Substitutions in a minibinder against a molybdopterin-dependent oxidoreductase-like protein

The target was a molybdopterin-dependent oxidoreductase-like protein from Bacteroidota.

Target sequence: MKKIGTLLAALLLTTSIYAQQAFKLKVSGEVGTPLELSLQDLTKLPRKNAALTDRDGKVHQYTGVPVYAILQKAGVTLGGELRGANLSKYLLVKCADGYEVLLSLAEIDNGFTDREVILADTIEQQPLEATKGPLRLIVPGEKKPARSCFQVIEMVVGYGKE

Starting binder sequence: DSLPEALIKQVKEYFIEDLGFSEEEAEKLIKEFLEEFKKYIKKLKEKSGGSISESTVVYYFLQFLYNFVLKAEKLKLKKENEENDQ

In silico complex, binder last:
């Protein structure tokens, strides 16, 4: 029925629009500009693919925003500025369920690595499941996907210290 | 009304008027959805030490509601197909 399809489409569209604005990714710490990015804000950044071998042994293709691009937007010391004391800087990635993982800035910087570390919103051209998304960190090329954590809500830049 | 309350009202109306659920069926399904969602969020807050923002909770509510509506529509289509086969 045309009336039924229109009401369903309007309901799903309304829910999707509000979800695009409700979620916020926080970027903070040793940054030039702290960020609170909605999913809509993330659509304005470049997209890249990354393959990950998941715990089931299967390789899945993920798509999302390079972490490098997000950190550039935040004014983080990358590229030519990632040298000397700045090499001791790290990224602490925080997830909705309290899980946390750590990367050095060099692991994300395309001047140091060919790996494409991304915050993915898509697996095999489909949205992530709600309990795994909206954003998953994809750290390709590791024997275990333990640093490719689900439901990322915050990224904090800090210094290595004793 | 808050956005979640407004959407729940629209979903209930959709279930009754367009999918043909009775009011009791629609209320039961929605109650079960809300209980499942509350359990999920409570578990996340316990694991994270309560650090989840209100906007993040709203995001997950909207995603769970989206999936709930799709499930209910698929269930209704499946029943209609089974009735046609009989």
């Amino acid at each position: 029925m045309k009336k039924i399809g229109t009401l369903l489409a309007a309901l799903l569209l309304t829910t999707s629009i509000y979800a695009q604005q409700a979620f916020k990714l926080k970027v903070s710490g040793e940054v030039g500009t702290p960020l609170e990015l909605s999913l809509q804000d993330l659509t304005k950044l470049p997209r890249k693919n990354a393959a990950l071998t998941d715990r089931d042994g299967k390789v899945h293709q993920y798509t999302g925003v390079p972490v490098y691009a997000i950190l550039q937007k935040a004014g983080v010391t990358l590229g030519g500025e990632l040298r000397g004391a700045n090499l001791s800087k790290y990224l602490l990635v925080k997830c909705a369920d309290g899980y946390e993982v750590l990367l050095s800035l060099a692991e994300i910087d395309n001047g140091f690595t060919d790996r494409e570390v991304i915050l993915a919103d898509t697996i095999e051209q489909q949205p992530l499941e709600a309990t795994k998304g909206p954003l998953r960190l994809i750290v390709p090329g590791e024997k275990k996907p333990a640093r490719s954590c689900f439901q990322v809500i915050e990224m904090v830049v800090g210094y290595g210290k004793e | 009304d808050s956005l979640p309350e407004a959407l729940i009202k629209q979903v209930k109306e959709y279930f009754i008027e367009d999918l043909g659920f009775s009011e009791e069926e629609a209320e039961k399904l929605i109650k079960e959805f809300l209980e499942e969602f509350k359990k999920y969020i409570k578990k996340l807050k316990e694991k994270s030490g309560g650090s989840i923002s209100e906007s993040t909770v709203v995001y997950y509510f909207l995603q769970f509601l989206y999936n709930f509506v799709l499930k209910a529509e698929k269930l209704k289509l499946k029943k209609e197909n089974e009735e046609n086969d009989q």

All structures and binding outcomes described here were predicted by computation, and none was measured.

The first variant, K47Y/Y59F, was far inferior to the starting design by the score. Binder K47, in helix 2, had rested against target D97, while binder Y59, in helix 3, had sat among target A19, F23, L39 and P134. The substitutions removed a positive charge beside an aspartate and the hydroxyl of a well-surrounded ring. Either loss could have mattered, but the variant could not be placed reliably on the target. The starting design remained the running best.

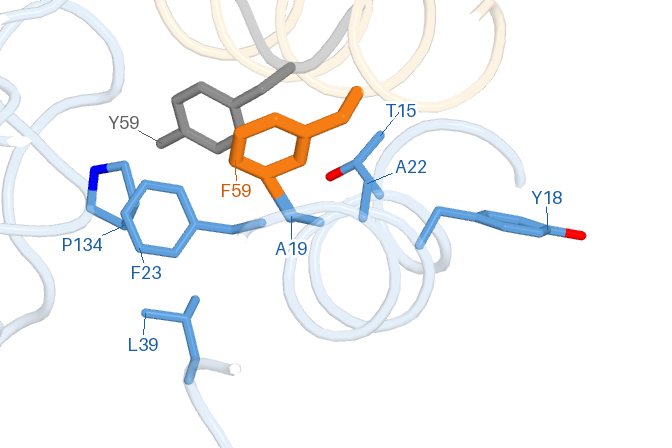
Binder Y59F near target A19, F23, L39 and P134, with the old side chain in gray, the new one in orange and target residues in blue. The close-ups each come from a single predicted structure, whose polar contacts are dashed; the discussion ignores those that don't recur across predictions.

T56I/Y59I, both in helix 3, made the binder much less likely to bind, by the model. Binder T56 had only grazed target I153, so the aromatic ring at binder position 59 had more contacts to lose. A shorter, branched isoleucine might have been unable to span target F23, L39 and P134, although no dependable bound structure was available to show this. Neither substitution was kept.

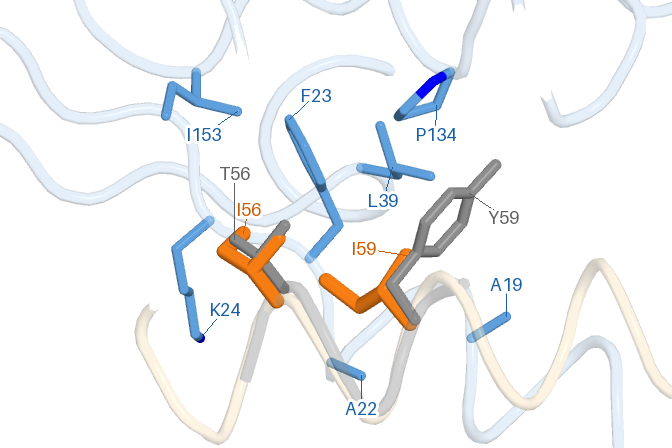
Binder T56I/Y59I overlaid on the earlier design's pose, with target A19, F23, L39, P134 and I153.

With T56V/L62M, the score was about level with that of the running best. Valine replaced the threonine hydroxyl with a methyl group and settled against the nonpolar target I153. Further along helix 3, binder M62 kept the leucine's contacts with target Y18 and A19 but lost target T15, which binder L65 picked up. These modest exchanges may have balanced out, and the variant was not carried forward.

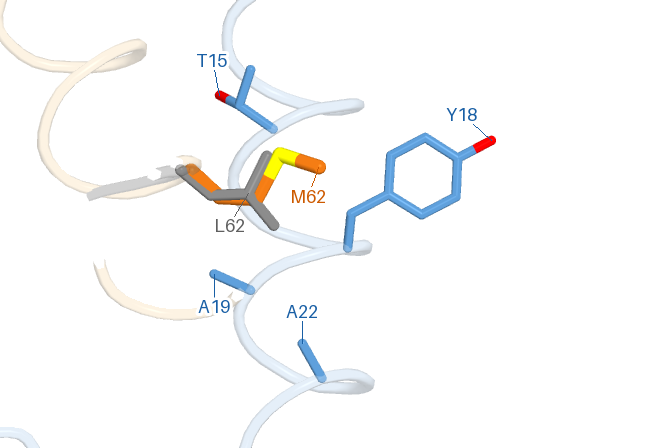
Binder L62M with target T15, Y18, A19 and A22.

The variant S48W/E73W proved far inferior by the score. Binder S48, in helix 2, had lain against target D97, and binder E73, in helix 3, against target L8. Tryptophan is much bulkier than either residue, so crowding at one or both sites was plausible. With no trustworthy placement of the variant, the cause stayed uncertain, and the starting design was retained.

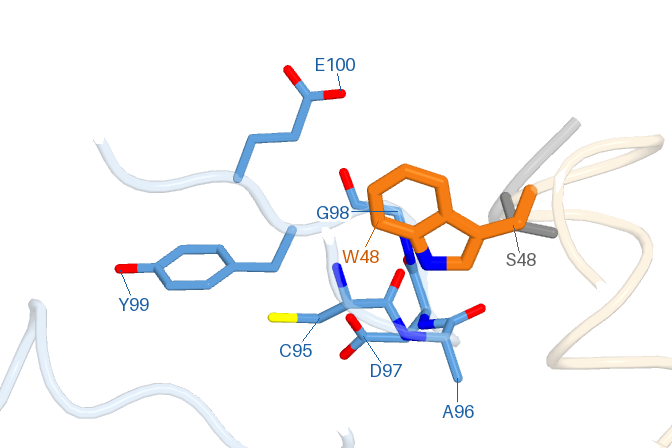
Binder S48W superimposed on the earlier design's pose, beside target A96, D97 and G98.

L3F/K47L left the binder about as likely to bind as before, by the model. In helix 1, binder F3 met target Y18 as the leucine had, and binder L47 still touched target D97 despite having no charge. Elsewhere, new contacts formed with target L11, F23 and A96, while binder Y60 lost packing against target G133 and Q151, and binder V69 left target L12. A positive charge at binder position 47 therefore seemed dispensable, at least in this pairing. The running best did not change.

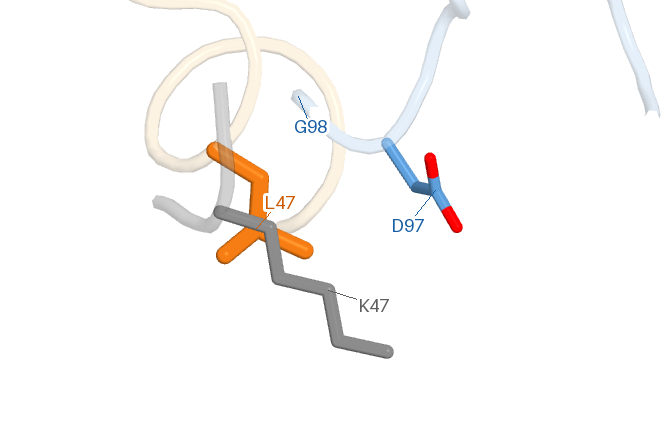
Binder K47L beside target D97 and G98.

By the model, S55W/Y66M was far less likely to bind than the running best. In helix 3, binder S55 had skirted target A22, F23 and K24, and binder Y66 had covered target L12 and T15. Tryptophan may have needed more room than the serine site offered, or methionine may have replaced the ring poorly. The prediction yielded no reliable complex to distinguish these ideas, and both substitutions were dropped.

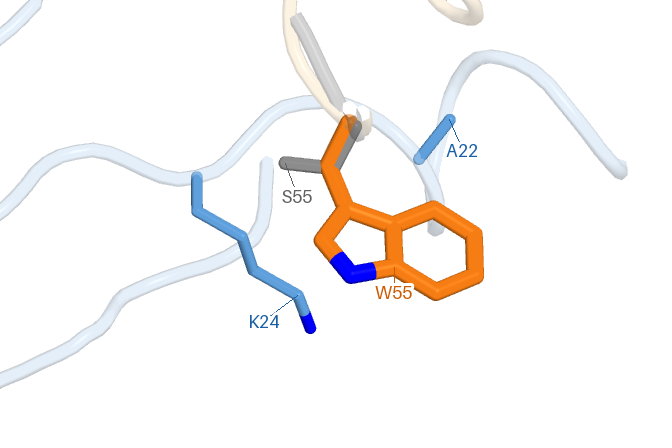
Binder S55W laid onto the earlier design's pose, near target A22 and K24.

Next came D18E/K47R, which was superior to the starting design by the score. Binder D18, in helix 1, had scarcely reached target I4 and L7. Glutamate, longer by a methylene group, lay against target K3, I4 and L7 and formed a hydrogen bond with the backbone of target I4. Binder R47 kept a positive charge against target D97. Contacts with target A22, F23 and A96 were also added, while binder V69 lost target L12. The glutamate's extra reach offered a reasonable explanation, but its effect could not be separated from the arginine's. This variant became the running best.

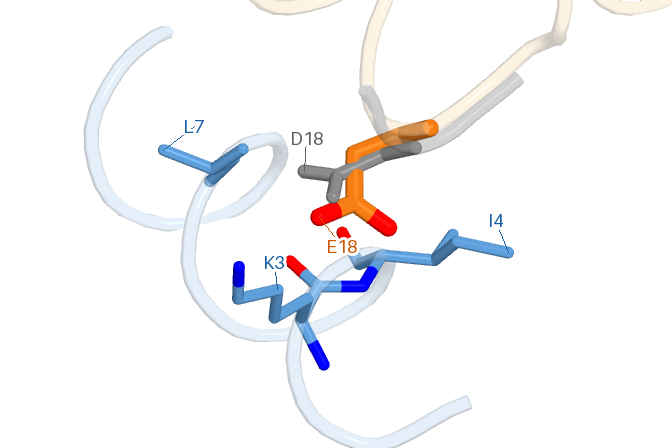
Binder D18E with target K3, I4 and L7.

On that background, the single substitution Y14V made binding more likely, by the model. Binder Y14, in helix 1, had contacted target L7 and L8, and the smaller valine touched both and added target L11. Nearby, binder E13 reached target L7, and binder E18 gained contact with target G5 and a hydrogen bond to the backbone of target T6. Some contacts with target A22, F23 and A96 were lost. A compact hydrophobic side chain probably let the target's leucine-rich helix fit more closely against helix 1. Y14V was added to the running best.

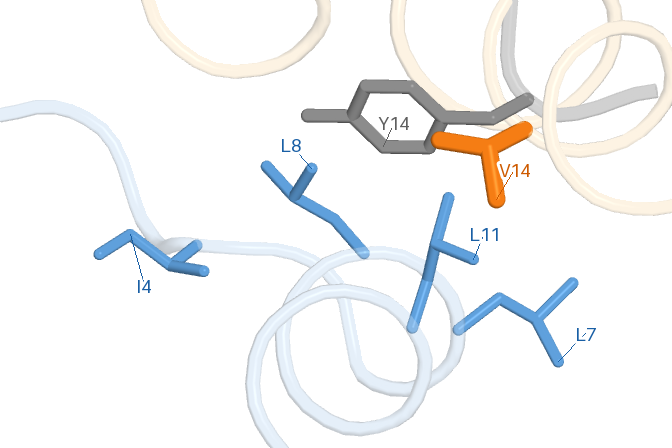
Binder Y14V among target I4, L7, L8 and L11.

Y59I/L70W was inferior by the score, and by a wide margin. In the running best, binder Y59 had contacted target A19, F23 and P134, and binder L70, also in helix 3, had met target L12. The variant had no credible bound arrangement and was set aside. Each replacement of binder Y59 had now accompanied a large decline, which suggested that this site favored tyrosine. Each had also come with another substitution, however, and here the bulky tryptophan could have contributed.

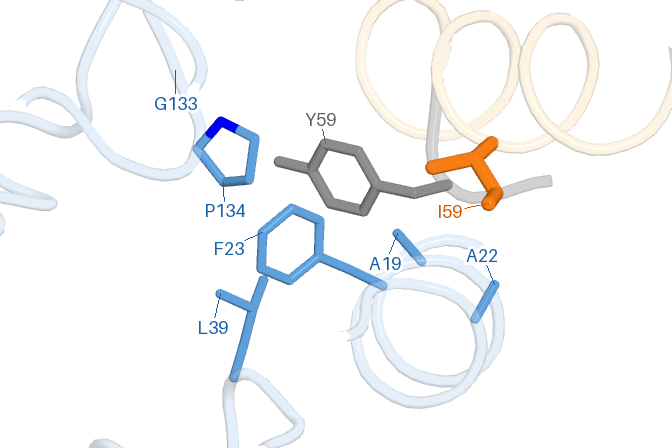
Binder Y59I with target A19, F23, L39 and P134.

V11I, in helix 1, produced a design less likely to bind, by the model. Binder I11 touched target L11 just as the valine had, but binder E13 lost its contact with target L7. The added carbon may have nudged the closely fitted helices apart, although the contacts gave only thin evidence for this. The running best kept its valine.

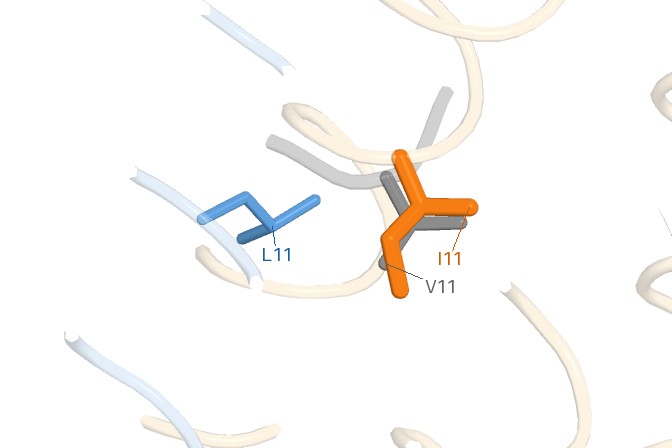
Binder V11I next to target L11.

The substitution Y66E made little difference to the score. Binder E66 still lay against target L12, presumably through the nonpolar part of its side chain. Gains at target A22 and A96 came with losses between binder V14 and target L11 and between binder V69 and target L12. An aromatic ring thus appeared unnecessary at binder position 66. That cast more suspicion on S55W in the earlier S55W/Y66M variant, though methionine was never tested alone. Y66E was not adopted.

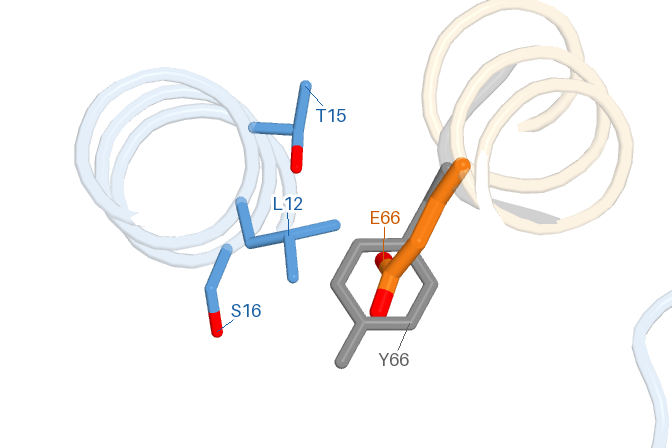
Binder Y66E with target L12, T15 and S16.

For L7F/Q63A, the score was superior to that of the running best. Binder L7, in helix 1, had only brushed target L11 and T15, whereas phenylalanine stretched along the target helix against L11, T14, T15 and Y18. In helix 3, shortening binder Q63 to alanine gave up most of its contact with target A130, and binder V58 gained contact with target A22. The ring may have filled spare space, the alanine may have eased the fit, or both may have helped. The pair was carried forward into the new running best.

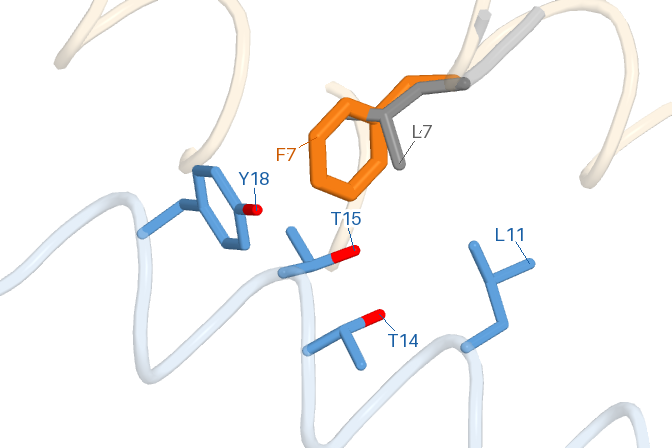
Binder L7F alongside target L11, T14, T15 and Y18.

At the same binder position, F7Q was about equally likely to bind, by the model. Glutamine gave up the ring's packing against target L11, T14 and T15, stayed against target Y18, and formed a hydrogen bond with target T15. That polar interaction may have compensated for the lost nonpolar surface. Alternatively, the preceding gain may have owed much to Q63A. In either case the ring did not appear essential, although F7 stayed in the running best.

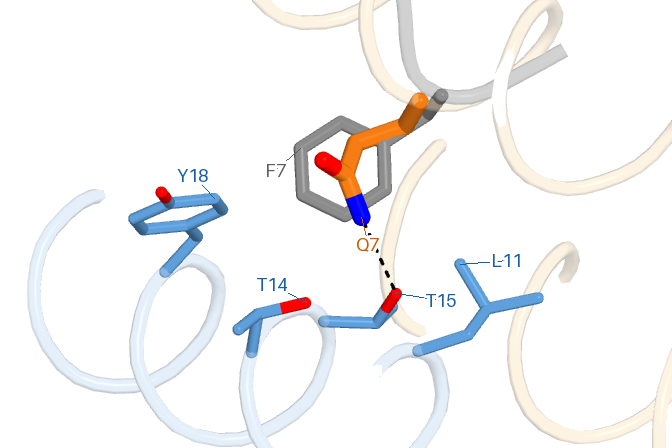
Binder F7Q alongside target L11, T14, T15 and Y18.

E18Y/Y60Q came out far inferior by the score. Binder E18 had accepted hydrogen bonds from the backbone of target T6, L7 and L8, a role that suits a carboxylate near the start of a helix, where amide groups lack their usual partners. Tyrosine leaned on target I4 and L7 without those bonds. In helix 3, binder Y60 had fitted against target G133, P134 and Q151, with hydrogen bonds to Q151 and the G133 backbone. Glutamine offered only a hydrogen bond to the backbone of target A130. Binder F7 and E13 also lost contact with target L11 and L7, respectively. Disrupting either hydrogen-bonding site could have caused the decline, and the variant was discarded.

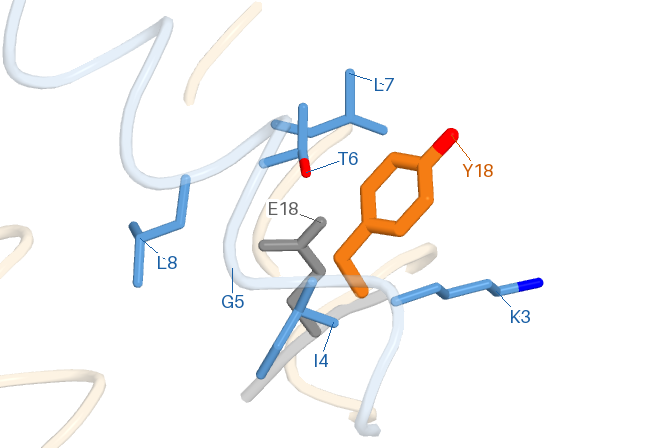
Binder E18Y with target I4, G5, T6, L7 and L8.

S55N/N67E, both in helix 3, was neither clearly more nor clearly less likely to bind, by the model. Binder N55 stayed at the fringe of target A22 and K24, as the serine had. Binder E67 turned a marginal contact with target A130 into a hydrogen bond to its backbone, while binder Y60 lost its hydrogen bond to target Q151. The gain and loss may have offset each other, and the running best stood.

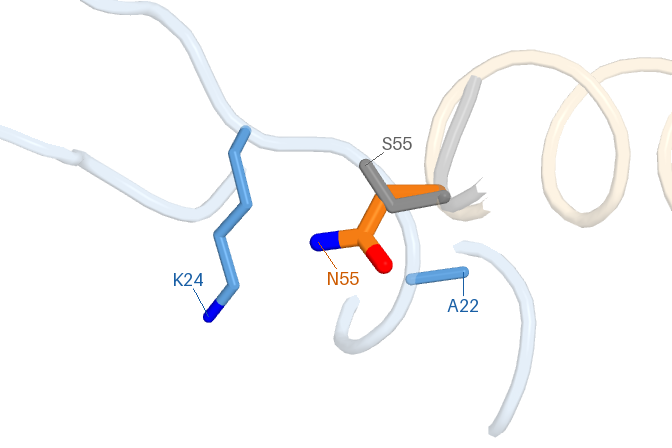
Binder S55N near target A22 and K24.

The best design overall carried L7F/Y14V/D18E/K47R/Q63A. It was far superior to the starting design by the score, and its interface was predicted with confidence.

Final binder sequence: DSLPEAFIKQVKEVFIEELGFSEEEAEKLIKEFLEEFKKYIKKLKERSGGSISESTVVYYFLAFLYNFVLKAEKLKLKKENEENDQ

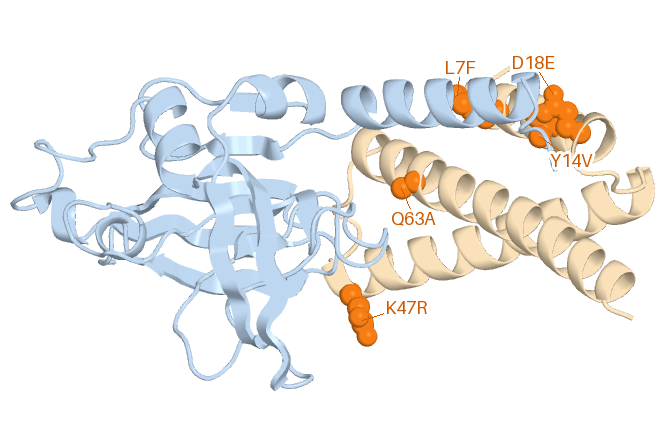
The whole final complex, with the target in pale blue, the binder in pale orange and the side chains that differ from the start as orange spheres.

The predictions favored a binder whose helix 1 fitted closely along the target's leucine-rich N-terminal helix. That meant compact valines at binder positions 11 and 14, facing the patch formed by target L7, L8 and L11, and a glutamate at binder position 18 to reach the backbone of target T6 to L8. Binder position 7 accepted either phenylalanine for packing or glutamine for a hydrogen bond to target T15.

On helix 3, the favored designs kept binder Y59 among target A19, F23, L39 and P134, and binder Y60 hydrogen-bonded to target G133 and Q151. On helix 2, binder R47 formed a salt bridge with target D97 in the final model, though its benefit, like that of binder A63, was never isolated. Binder Y40, L44 and F64 also contacted the target but were not varied, while binder positions 3, 62, 66 and 67 tolerated the changes to phenylalanine, methionine, glutamate and glutamate, respectively.

The predictions argued against isoleucine at binder position 11. With the caution that paired substitutions require, they also argued against replacing binder E18, Y59 or Y60 and against introducing tryptophan at binder positions 48, 55, 70 or 73.